# Reading a Helical Surface: Binder Design Against a MerR-Family Regulator

How does a small protein hold on to a helix that is greasy along one stripe and charged on both sides of it? That is the problem posed by this site on a MerR family transcriptional regulator from Brevibacterium. Leu83, Leu90, Leu94 and Met97 of the target offer nonpolar surface, while Glu86, Arg91, Glu93 and Arg95 sit among them. A second patch, around Arg65, Asp69, Val70 and Gly71, mixes charge, nonpolar surface and exposed backbone.

Target sequence: MGHGETATSESGGRLFSISRVAELTGVGVQSLRQYEARGLVTPMRSEGGTRRFSREDIARLRRVRELVDVGANLASIGIILDLQDENTSLRYELRRMQ

The binder is a 94-residue miniprotein. Its helix 1 runs along the leucine stripe, and its helix 3 lies mostly over the second patch.

Starting binder sequence: HLTLEERKRRIRNRMRQNLVKIAKIAIKAAEENANEETEEGEIEDLQELKEALEEMQAVGPDVTEEMLDHYTGVIDKFLRNFLIARRARAARRQ

Modelled complex:
Amino acid sequence: MGHGETATSESGGRLFSISRVAELTGVGVQSLRQYEARGLVTPMRSEGGTRRFSREDIARLRRVRELVDVGANLASIGIILDLQDENTSLRYELRRMQ
Amino acid sequence: HLTLEERKRRIRNRMRQNLVKIAKIAIKAAEENANEETEEGEIEDLQELKEALEEMQAVGPDVTEEMLDHYTGVIDKFLRNFLIARRARAARRQ
């Protein structure tokens, strides 16, 4: 995804409200706000300030939930997610180098 | 100038270092949250993860892709199984 590109917020087809995300992930609304405050997810905001979550945000929140269930604190969860993302990128790079 | 093989080796070692960090965090979290309700299967999964950590540290920069795939799988299995066990305990309290 290039910098400055906007998700399909104007079409509405790929963005979700916080209540819908809570239903989809099993994460309570208050926990979702806490995760946002901690930088674990960064949803878009509408002009009215309403949170709009992408499908990528939902996938990341499921990963957060799994790590919370292990007992990791929220700071450690961010570290784990970043390390996993880096390894995904490194694996792709390695496979392309044949 | 790095050769192609040296570049690949550096990437594999970086991936190993990242897995070591993840394993250490997961082990610490699991040990801090252990209690009398912790099941034997969870203890076995934790021991498997600890053994993988020791192996990753011992093999160092000579790690292969096959080893990395294995260690990633051990970590992912641990996280998934630990979630299943904790949810099962919560359900029994209901």
């Amino acid at each position: 995804m290039g910098h400055g590109e906007t998700a399909t917020s104007e079409s509405g087809g790929r963005l979700f409200s916080i209540s819908r995300v809570a239903e989809l992930t099993g994460v309570g609304v208050q926990s979702l706000r806490q995760y946002e405050a901690r930088g674990l997810v960064t949803p878009m905001r509408s002009e009215g300030g309403t949170r709009r979550f992408s499908r990528e945000d939902i996938a990341r929140l499921r990963r957060v939930r799994e790590l919370v269930d292990v007992g990791a604190n929220l700071a450690s969860i961010g570290i784990i997610l970043d390390l996993q993302d880096e390894n995904t990128s490194l694996r792709y790079e390695l496979r392309r180098m044949q | 100038h790095l050769t192609l093989e040296e570049r690949k080796r550096r990437i594999r070692n970086r991936m190993r270092q990242n897995l070591v960090k993840i394993a250490k965090i997961a082990i610490k979290a699991a040990e801090e949250n252990a209690n009398e309700e912790t099941e034997e299967g969870e203890i076995e999964d934790l021991q498997e993860l600890k053994e993988a950590l020791e192996e990753m540290q011992a093999v160092g920069p000579d790690v292969t892709e096959e080893m990395l795939d294995h260690y990633t799988g051990v970590i992912d299995k641990f996280l998934r199984n630990f979630l299943i066990a904790r949810r099962a305990r919560a359900a029994r309290r209901q």

Structures and binding effects here are computed, not measured. Each mutant is compared with the reference, the best design so far, and replaces it only if predicted to bind better.

## The helix 3 edge and the Glu86 pair

How does p.Asn33Leu + p.Asp69Lys + p.Arg86Asn + p.Arg87Gln compare with the reference? It probably matches it, so the reference stays. The binder's Asp69 gives up a salt bridge with the target's Arg91, and Lys69 finds no steady partner. Arg87 loses its salt bridge with the target's Asp69, but Gln87 hydrogen-bonds there instead. Asn86 only grazes that residue, and Leu33 stays at the margin. Perhaps the polar replacement at 87 softens the loss of charge pairing.

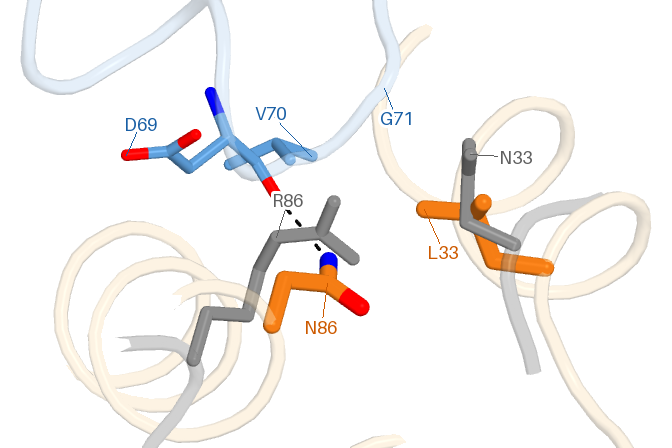
Close-up of p.Asn33Leu and p.Arg86Asn, old side chains gray and new ones orange, with the target's Asp69, Val70 and Gly71 in blue. Each close-up shows one of several predicted models, with close polar atoms joined by dashes; the text follows the consensus of the predictions, so the two can differ.

Would p.Arg14Lys be a gain or a loss for binding? Neither one, by prediction, and the reference is unchanged. Arg14, on helix 1, pairs with the target's Glu86 and rests against Leu90. Lys14 keeps only the Leu90 contact. Since lysine is also positive, it may still suit the acidic surroundings without a formed salt bridge.

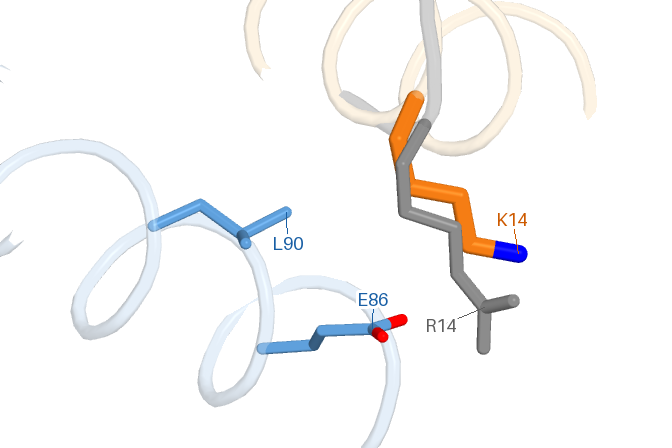
Close-up of p.Arg14Lys beside the target's Glu86 and Leu90.

## The nonpolar stretch of helix 1

What is your best estimate for p.Ile11Pro + p.Arg14His + p.Ile22Ala + p.Leu79Phe: stronger, weaker or preserved binding? Preserved, by this estimate, with no change of reference. Pro11 keeps only Leu94 of the four target residues Ile11 covers, and Ala22 just grazes Leu83. His14 hydrogen-bonds to Glu86, while Phe79 still covers Leu67 and Val70. The contacts don't explain why so much lost nonpolar surface carries no predicted cost.

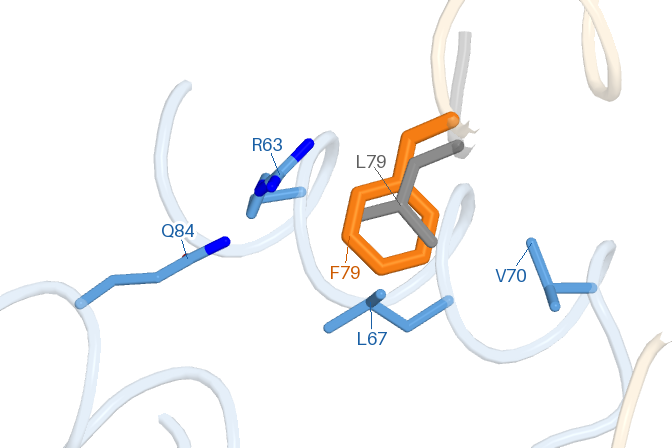
Close-up of p.Leu79Phe near the target's Arg63, Leu67, Val70 and Gln84.

What consequence does p.Ile11Val + p.Asn18Leu + p.Asp69Thr + p.Leu83Met have? Binding is predicted to become weaker, and the reference stands. Val11 loses the target's Glu93 but keeps Leu90, Leu94 and Met97. Leu18 cannot make the side-chain hydrogen bonds that Asn18 forms with Glu86 and Asn87. Thr69 cannot replace aspartate's salt bridge with Arg91, and Met83 adds contact with Glu66. Lost polar pairing is a plausible cause, though the four mutations cannot be separated.

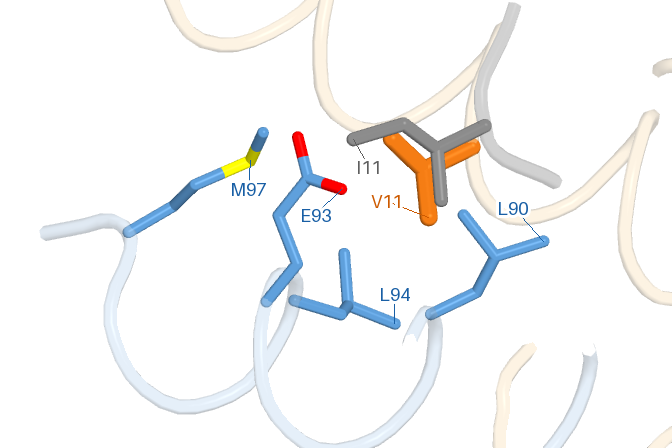
Close-up of p.Ile11Val against the target's Leu90, Glu93, Leu94 and Met97.

How would you summarise the effect of p.Ile22Leu? Enhanced binding, by prediction, so Leu22 joins the reference. Ile22 touches the target's Leu83; Leu22 reaches Ile80 and Gln84 as well. The wider nonpolar contact may help, but Leu79 also lets go of Leu67 and Val70 on the other helix, so the contacts tell a mixed story.

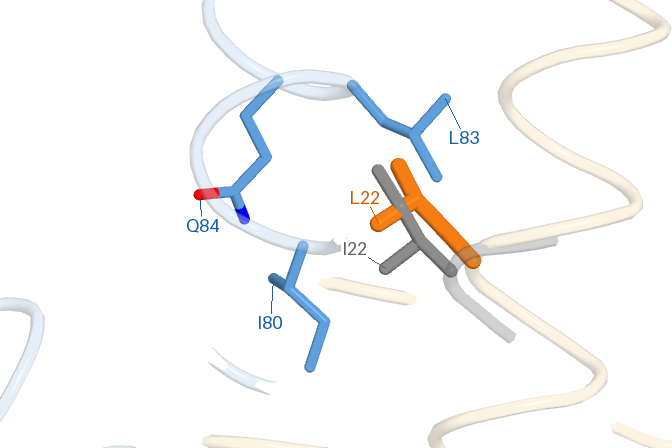
Close-up of p.Ile22Leu near the target's Ile80, Leu83 and Gln84.

True or false: p.Arg14Gln + p.Leu22Met + p.Phe82Ser + p.Arg87His makes a weaker binder? True, by prediction; the reference keeps its Leu22. Gln14 is neutral and loses the salt bridge with Glu86. Met22 drops Ile80, small Ser82 hardly meets Val70, and His87 no longer pairs with the target's Asp69. Losing charge and nonpolar contact together may explain the result, without showing which mutation matters most.

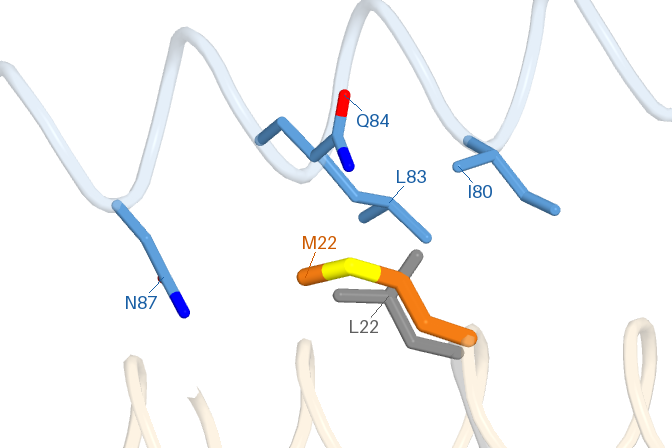
Close-up of p.Leu22Met near the target's Ile80, Leu83, Gln84 and Asn87.

How does p.Arg7Phe + p.Ile11Ser + p.Met15Phe + p.Lys21Pro measure up to the reference? It probably underperforms it by a wide margin, and is not kept. In the reference, these positions touch Met97, the leucine stripe and Asn87, the last also through a hydrogen bond from Met15's backbone. In the mutant, the model cannot place any of the four reliably. Proline disfavors the middle of a helix and serine is polar where isoleucine is nonpolar, so both are suspects, but neither is isolated.

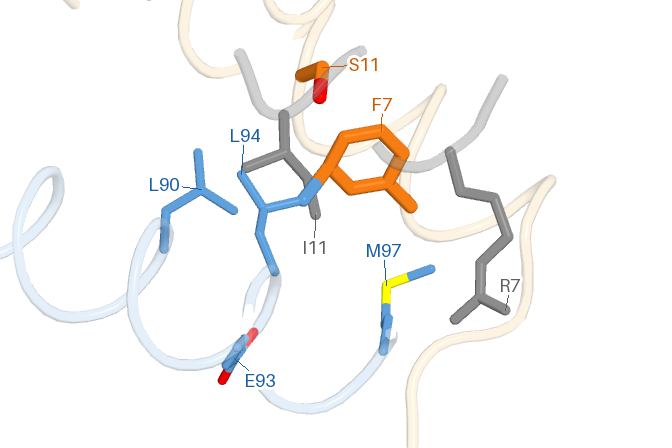
Close-up of p.Ile11Ser and p.Arg7Phe near the target's Leu90, Glu93, Leu94 and Met97.

## Charged partners beside the stripe

Would p.Leu4Phe + p.Arg14Ala + p.Leu22Ile + p.Phe82His be a gain or a loss? A loss, by prediction, leaving the reference in place. Phe4 still covers Met97, His82 still meets Val70, and Ile22 gives up only Gln84. Ala14, however, has no charge to offer Glu86, and the unmutated Arg87 also loses its salt bridge with the target's Asp69. Two missing charge pairs may account for the drop.

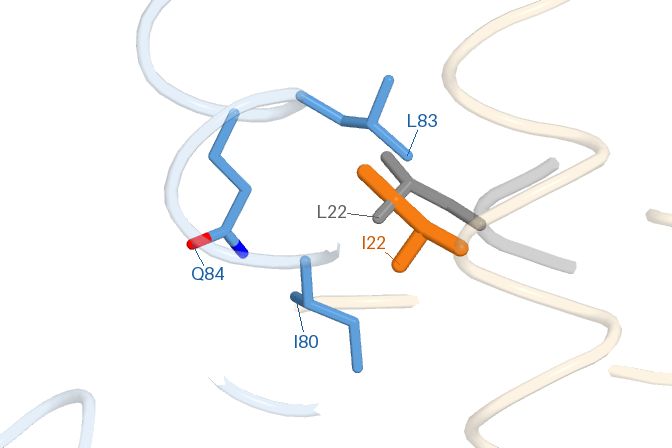
Close-up of p.Leu22Ile near the target's Ile80, Leu83 and Gln84.

Does p.Leu19Met + p.Glu65Leu + p.Phe82Tyr + p.Arg87Ala strengthen, weaken or preserve binding? It weakens it, by this estimate, and the reference remains. Glu65 hydrogen-bonds to the target's Gln98 and rests on Leu94; Leu65 loses that bond and only skims Leu94. Tyr82 leaves Val70, and Ala87 cannot pair with Asp69. Met19 stays peripheral, like Leu19. The lost polar and charged contacts are a reasonable explanation for the group.

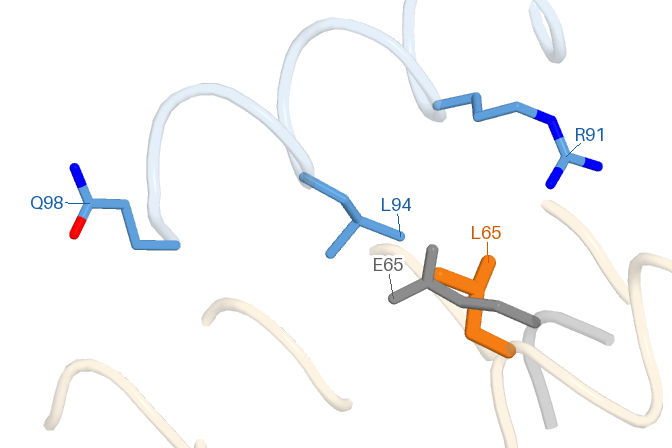
Close-up of p.Glu65Leu near the target's Arg91, Leu94 and Gln98.

What follows from p.Arg14Lys + p.Leu22Ile + p.Glu39Asp + p.Arg80Lys? Weaker binding, by prediction, so none of these is adopted. Lys14 keeps Leu90 but not the salt bridge with Glu86. Ile22 holds the same three target residues as Leu22. Positions 39, in a loop, and 80, on helix 3, have no steady target contact before or after. The contacts offer little to explain the decline.

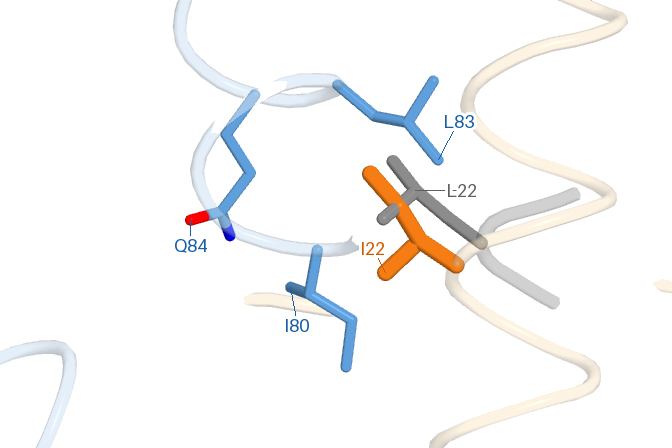
Close-up of p.Leu22Ile, made alongside three other mutations, near the target's Ile80, Leu83 and Gln84.

## The Val70 and Gly71 corner

How would you summarise p.Ala29Met? Unaltered binding, by prediction, and Ala29 stays in the reference. Ala29, on helix 1, just reaches the target's Gly71 and Ala72. The longer, nonpolar Met29 settles on Val70 and Ala72. Meanwhile Glu65 loses its hydrogen bond to Gln98, a possible offset to the added contact.

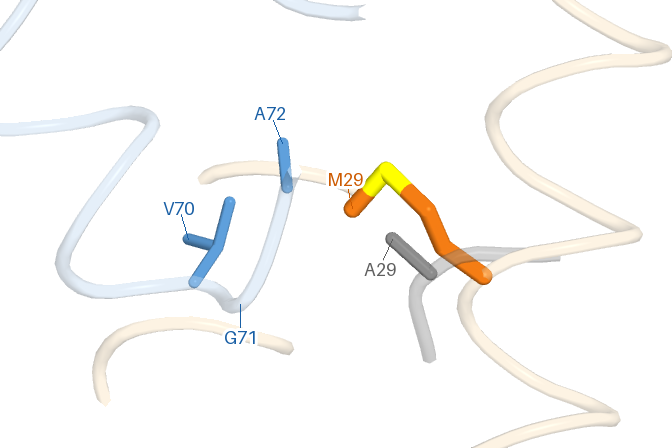
Close-up of p.Ala29Met near the target's Val70, Gly71 and Ala72.

True or false: p.Leu22Ile + p.Ala26Leu + p.Asn33Gln + p.Phe82Arg makes a weaker binder? False; it is predicted to be stronger, and all four mutations enter the reference. Ile22 narrows its contact to Leu83, while Leu26 just meets Ile80. Gln33 and Arg82 use their side chains to hydrogen-bond to the target's backbone, at Gly71 and Val70 respectively. Those new polar contacts may be behind the gain, but the individual contributions are unknown.

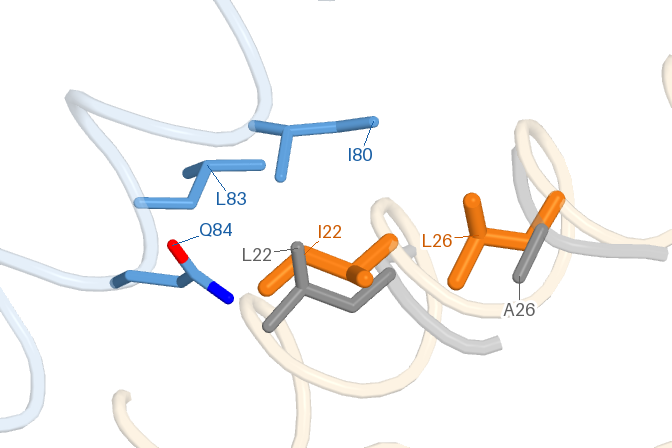
Close-up of p.Leu22Ile and p.Ala26Leu near the target's Ile80, Leu83 and Gln84.

## The Met97 end

How does p.Asn13Asp compare with the reference? It probably matches it, and Asn13 is retained. This helix 1 position has no steady target contact with either side chain. The added negative charge is probably too far from the interface to matter much.

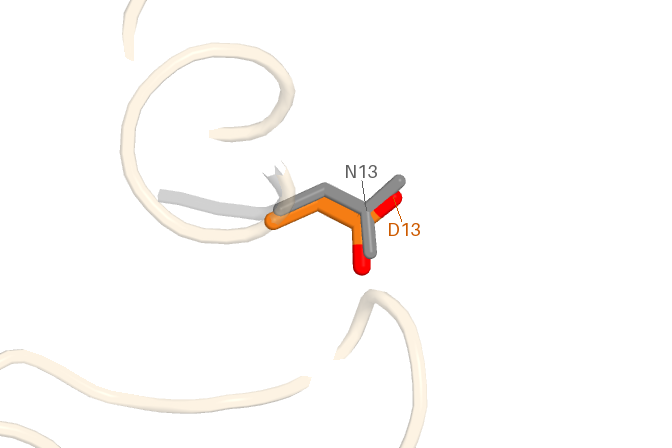
Close-up of p.Asn13Asp, with no target residue close enough to be drawn.

Would p.Lys8His + p.Ile11Leu + p.Arg82Gln + p.Arg86Ile be a gain or a loss? Neither one, by prediction; the reference holds. His8 keeps Leu94 and Met97, while Leu11 keeps Glu93 and Leu94 but loses Leu90 and Met97. Gln82 and Ile86 give up hydrogen bonds to the target's backbone, although Ile86 still covers Val70. Ile22 and Leu79 gain nonpolar contacts elsewhere, which may compensate.

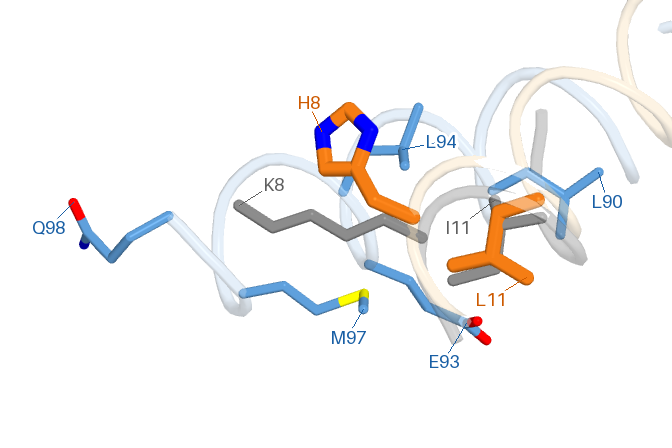
Close-up of p.Ile11Leu and p.Lys8His near the target's Leu90, Glu93, Leu94, Met97 and Gln98.

What is your best estimate for p.Leu4Ile? Binding is preserved, by this estimate, and Leu4 stays. Near the start of helix 1, Leu4 rests on the target's Met97; Ile4 only skims it, and Ile11 loses Met97 too. Both side chains are nonpolar and equal in size, which may be why the prediction hardly moves.

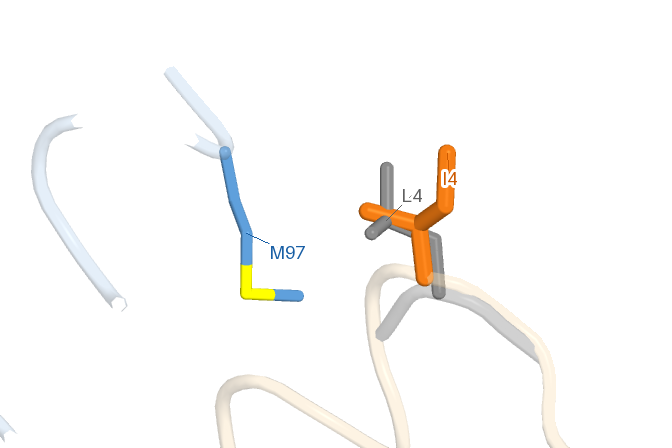
Close-up of p.Leu4Ile beside the target's Met97.

## Across both helices

What consequence does p.Leu19Ile + p.Lys21Arg + p.Arg82Tyr + p.Arg87His have? Binding is predicted to become weaker, so the reference is kept. Ile19 and Arg21 preserve their predecessors' contacts. Tyr82 covers Val70 without the backbone hydrogen bond, and His87 replaces a salt bridge to the target's Asp69 with a hydrogen bond. Gln33 and Arg86 also lose backbone hydrogen bonds, so reduced polar contact is a likely contributor.

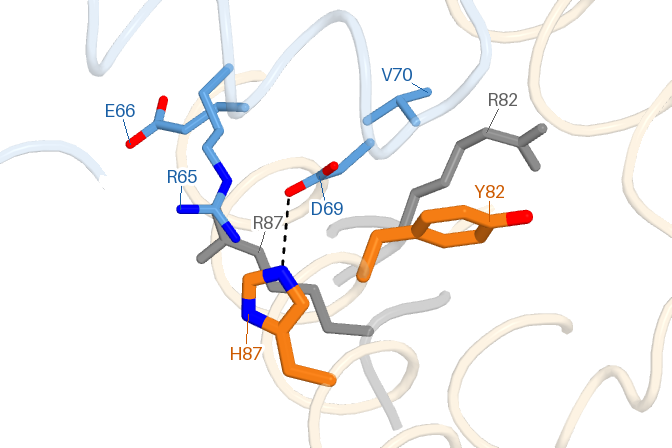
Close-up of p.Arg87His and p.Arg82Tyr near the target's Arg65, Glu66, Asp69 and Val70.

How would you summarise p.Lys8Glu + p.Leu19Met + p.Ile22Leu + p.Ile25Leu? Unaltered binding, by prediction, with no change of reference. Glu8 keeps Leu94 and Met97 despite its reversed charge. Leu22 trades Leu83 for Ile80, and Leu25 keeps Ile79 and Ile80. Met19 remains marginal. The swaps at 22 and 25 conserve size and nonpolar character, a plausible reason for the balance.

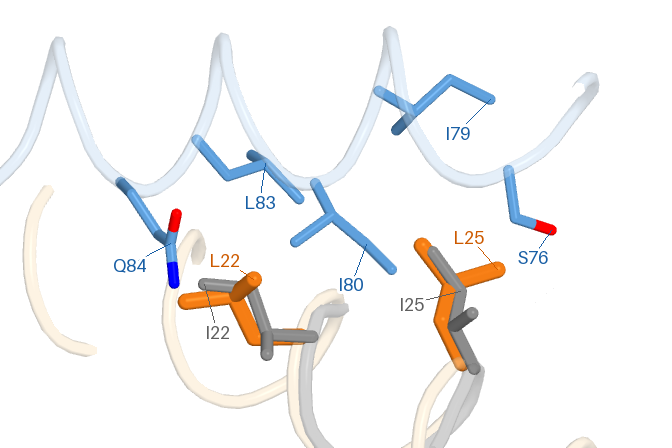
Close-up of p.Ile25Leu and p.Ile22Leu near the target's Ser76, Ile79, Ile80, Leu83 and Gln84.

True or false: p.Arg14Gln + p.Asp69Glu + p.Arg82Leu + p.Arg86Val makes a weaker binder? False; binding is predicted to barely shift, and the reference stands. Gln14 loses Glu86 but keeps Leu90. Glu69 has no steady contact, Leu82 stays on Val70, and Val86 merely grazes the target's Asp69. Several polar contacts vanish, and the modest nonpolar gains by Ile22 and Leu79 don't clearly explain the even result.

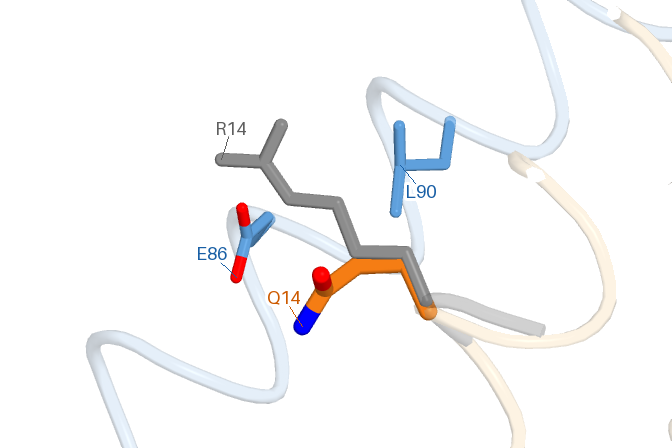
Close-up of p.Arg14Gln near the target's Glu86 and Leu90.

How does p.Lys8Phe compare with the reference? It probably matches it, and Lys8 remains. Phe8 holds Leu94 and Met97 as lysine does, and adds Gln98. Lysine's long carbon chain may already serve this nonpolar surface well enough.

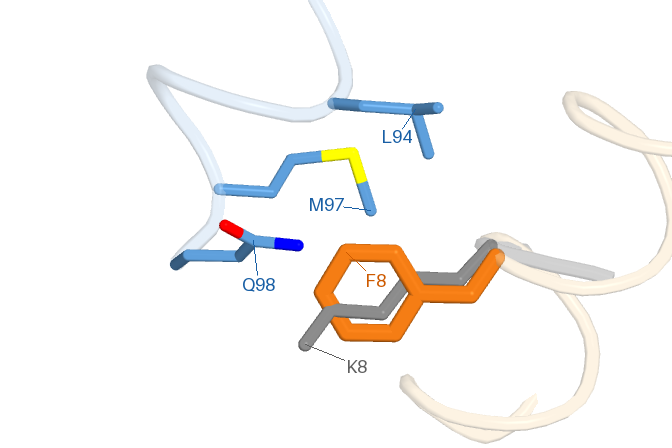
Close-up of p.Lys8Phe near the target's Leu94, Met97 and Gln98.

## The design that remains

The best design is the mutant that brought in Ile22, Leu26, Gln33 and Arg82. Because Ile22 restores the original residue, it differs from the start at only three positions: p.Ala26Leu + p.Asn33Gln + p.Phe82Arg. It is predicted to bind far better than the start.

Final binder sequence: HLTLEERKRRIRNRMRQNLVKIAKILIKAAEEQANEETEEGEIEDLQELKEALEEMQAVGPDVTEEMLDHYTGVIDKFLRNRLIARRARAARRQ

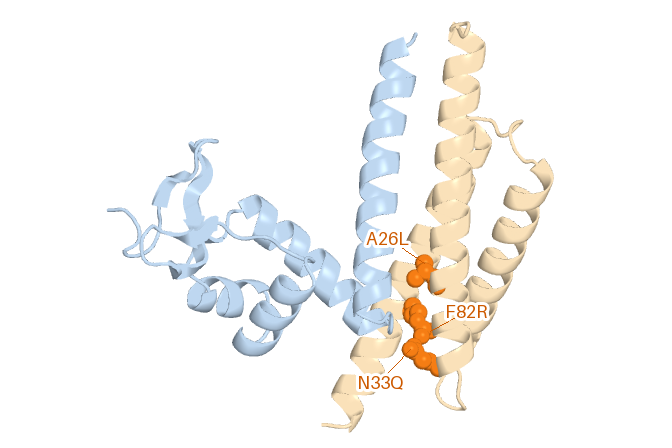
The whole final complex, target pale blue and binder pale orange, with the side chains that differ from the start as orange spheres.

## What this target wants from a binder

The predictions favor a nonpolar face on helix 1. Positions 4, 11, 15, 22 and 25 cover the stripe from Met97 to Ile79, with Leu26 at its edge. Leucine and isoleucine both serve at 22, and which ranks higher seems to depend on the surrounding sequence. Position 8 tolerates varied side chains, and phenylalanine there makes no predicted difference on its own.

Beside the stripe, Asn18 suits Glu86 and Asn87. Arg14 pairs with Glu86, yet lysine alone matches it in the starting design, so that salt bridge looks helpful rather than essential.

Near Val70 and Gly71, polar side chains that reach the target's backbone are favored: Gln33 and Arg82 arrive with the best design, though their separate effects are untested. Arg87 faces the target's Asp69 and is best kept. Glutamine is tolerated there in one group, while histidine and alanine appear only in weaker ones.

What should be avoided? The predictions advise against stacking disruptive changes on helix 1, such as serine at 11 with proline at 21, and against removing several charged or hydrogen-bonding partners at once. Both warnings come from grouped mutations, and some groups that lose such contacts still hold even, so they are cautions rather than rules.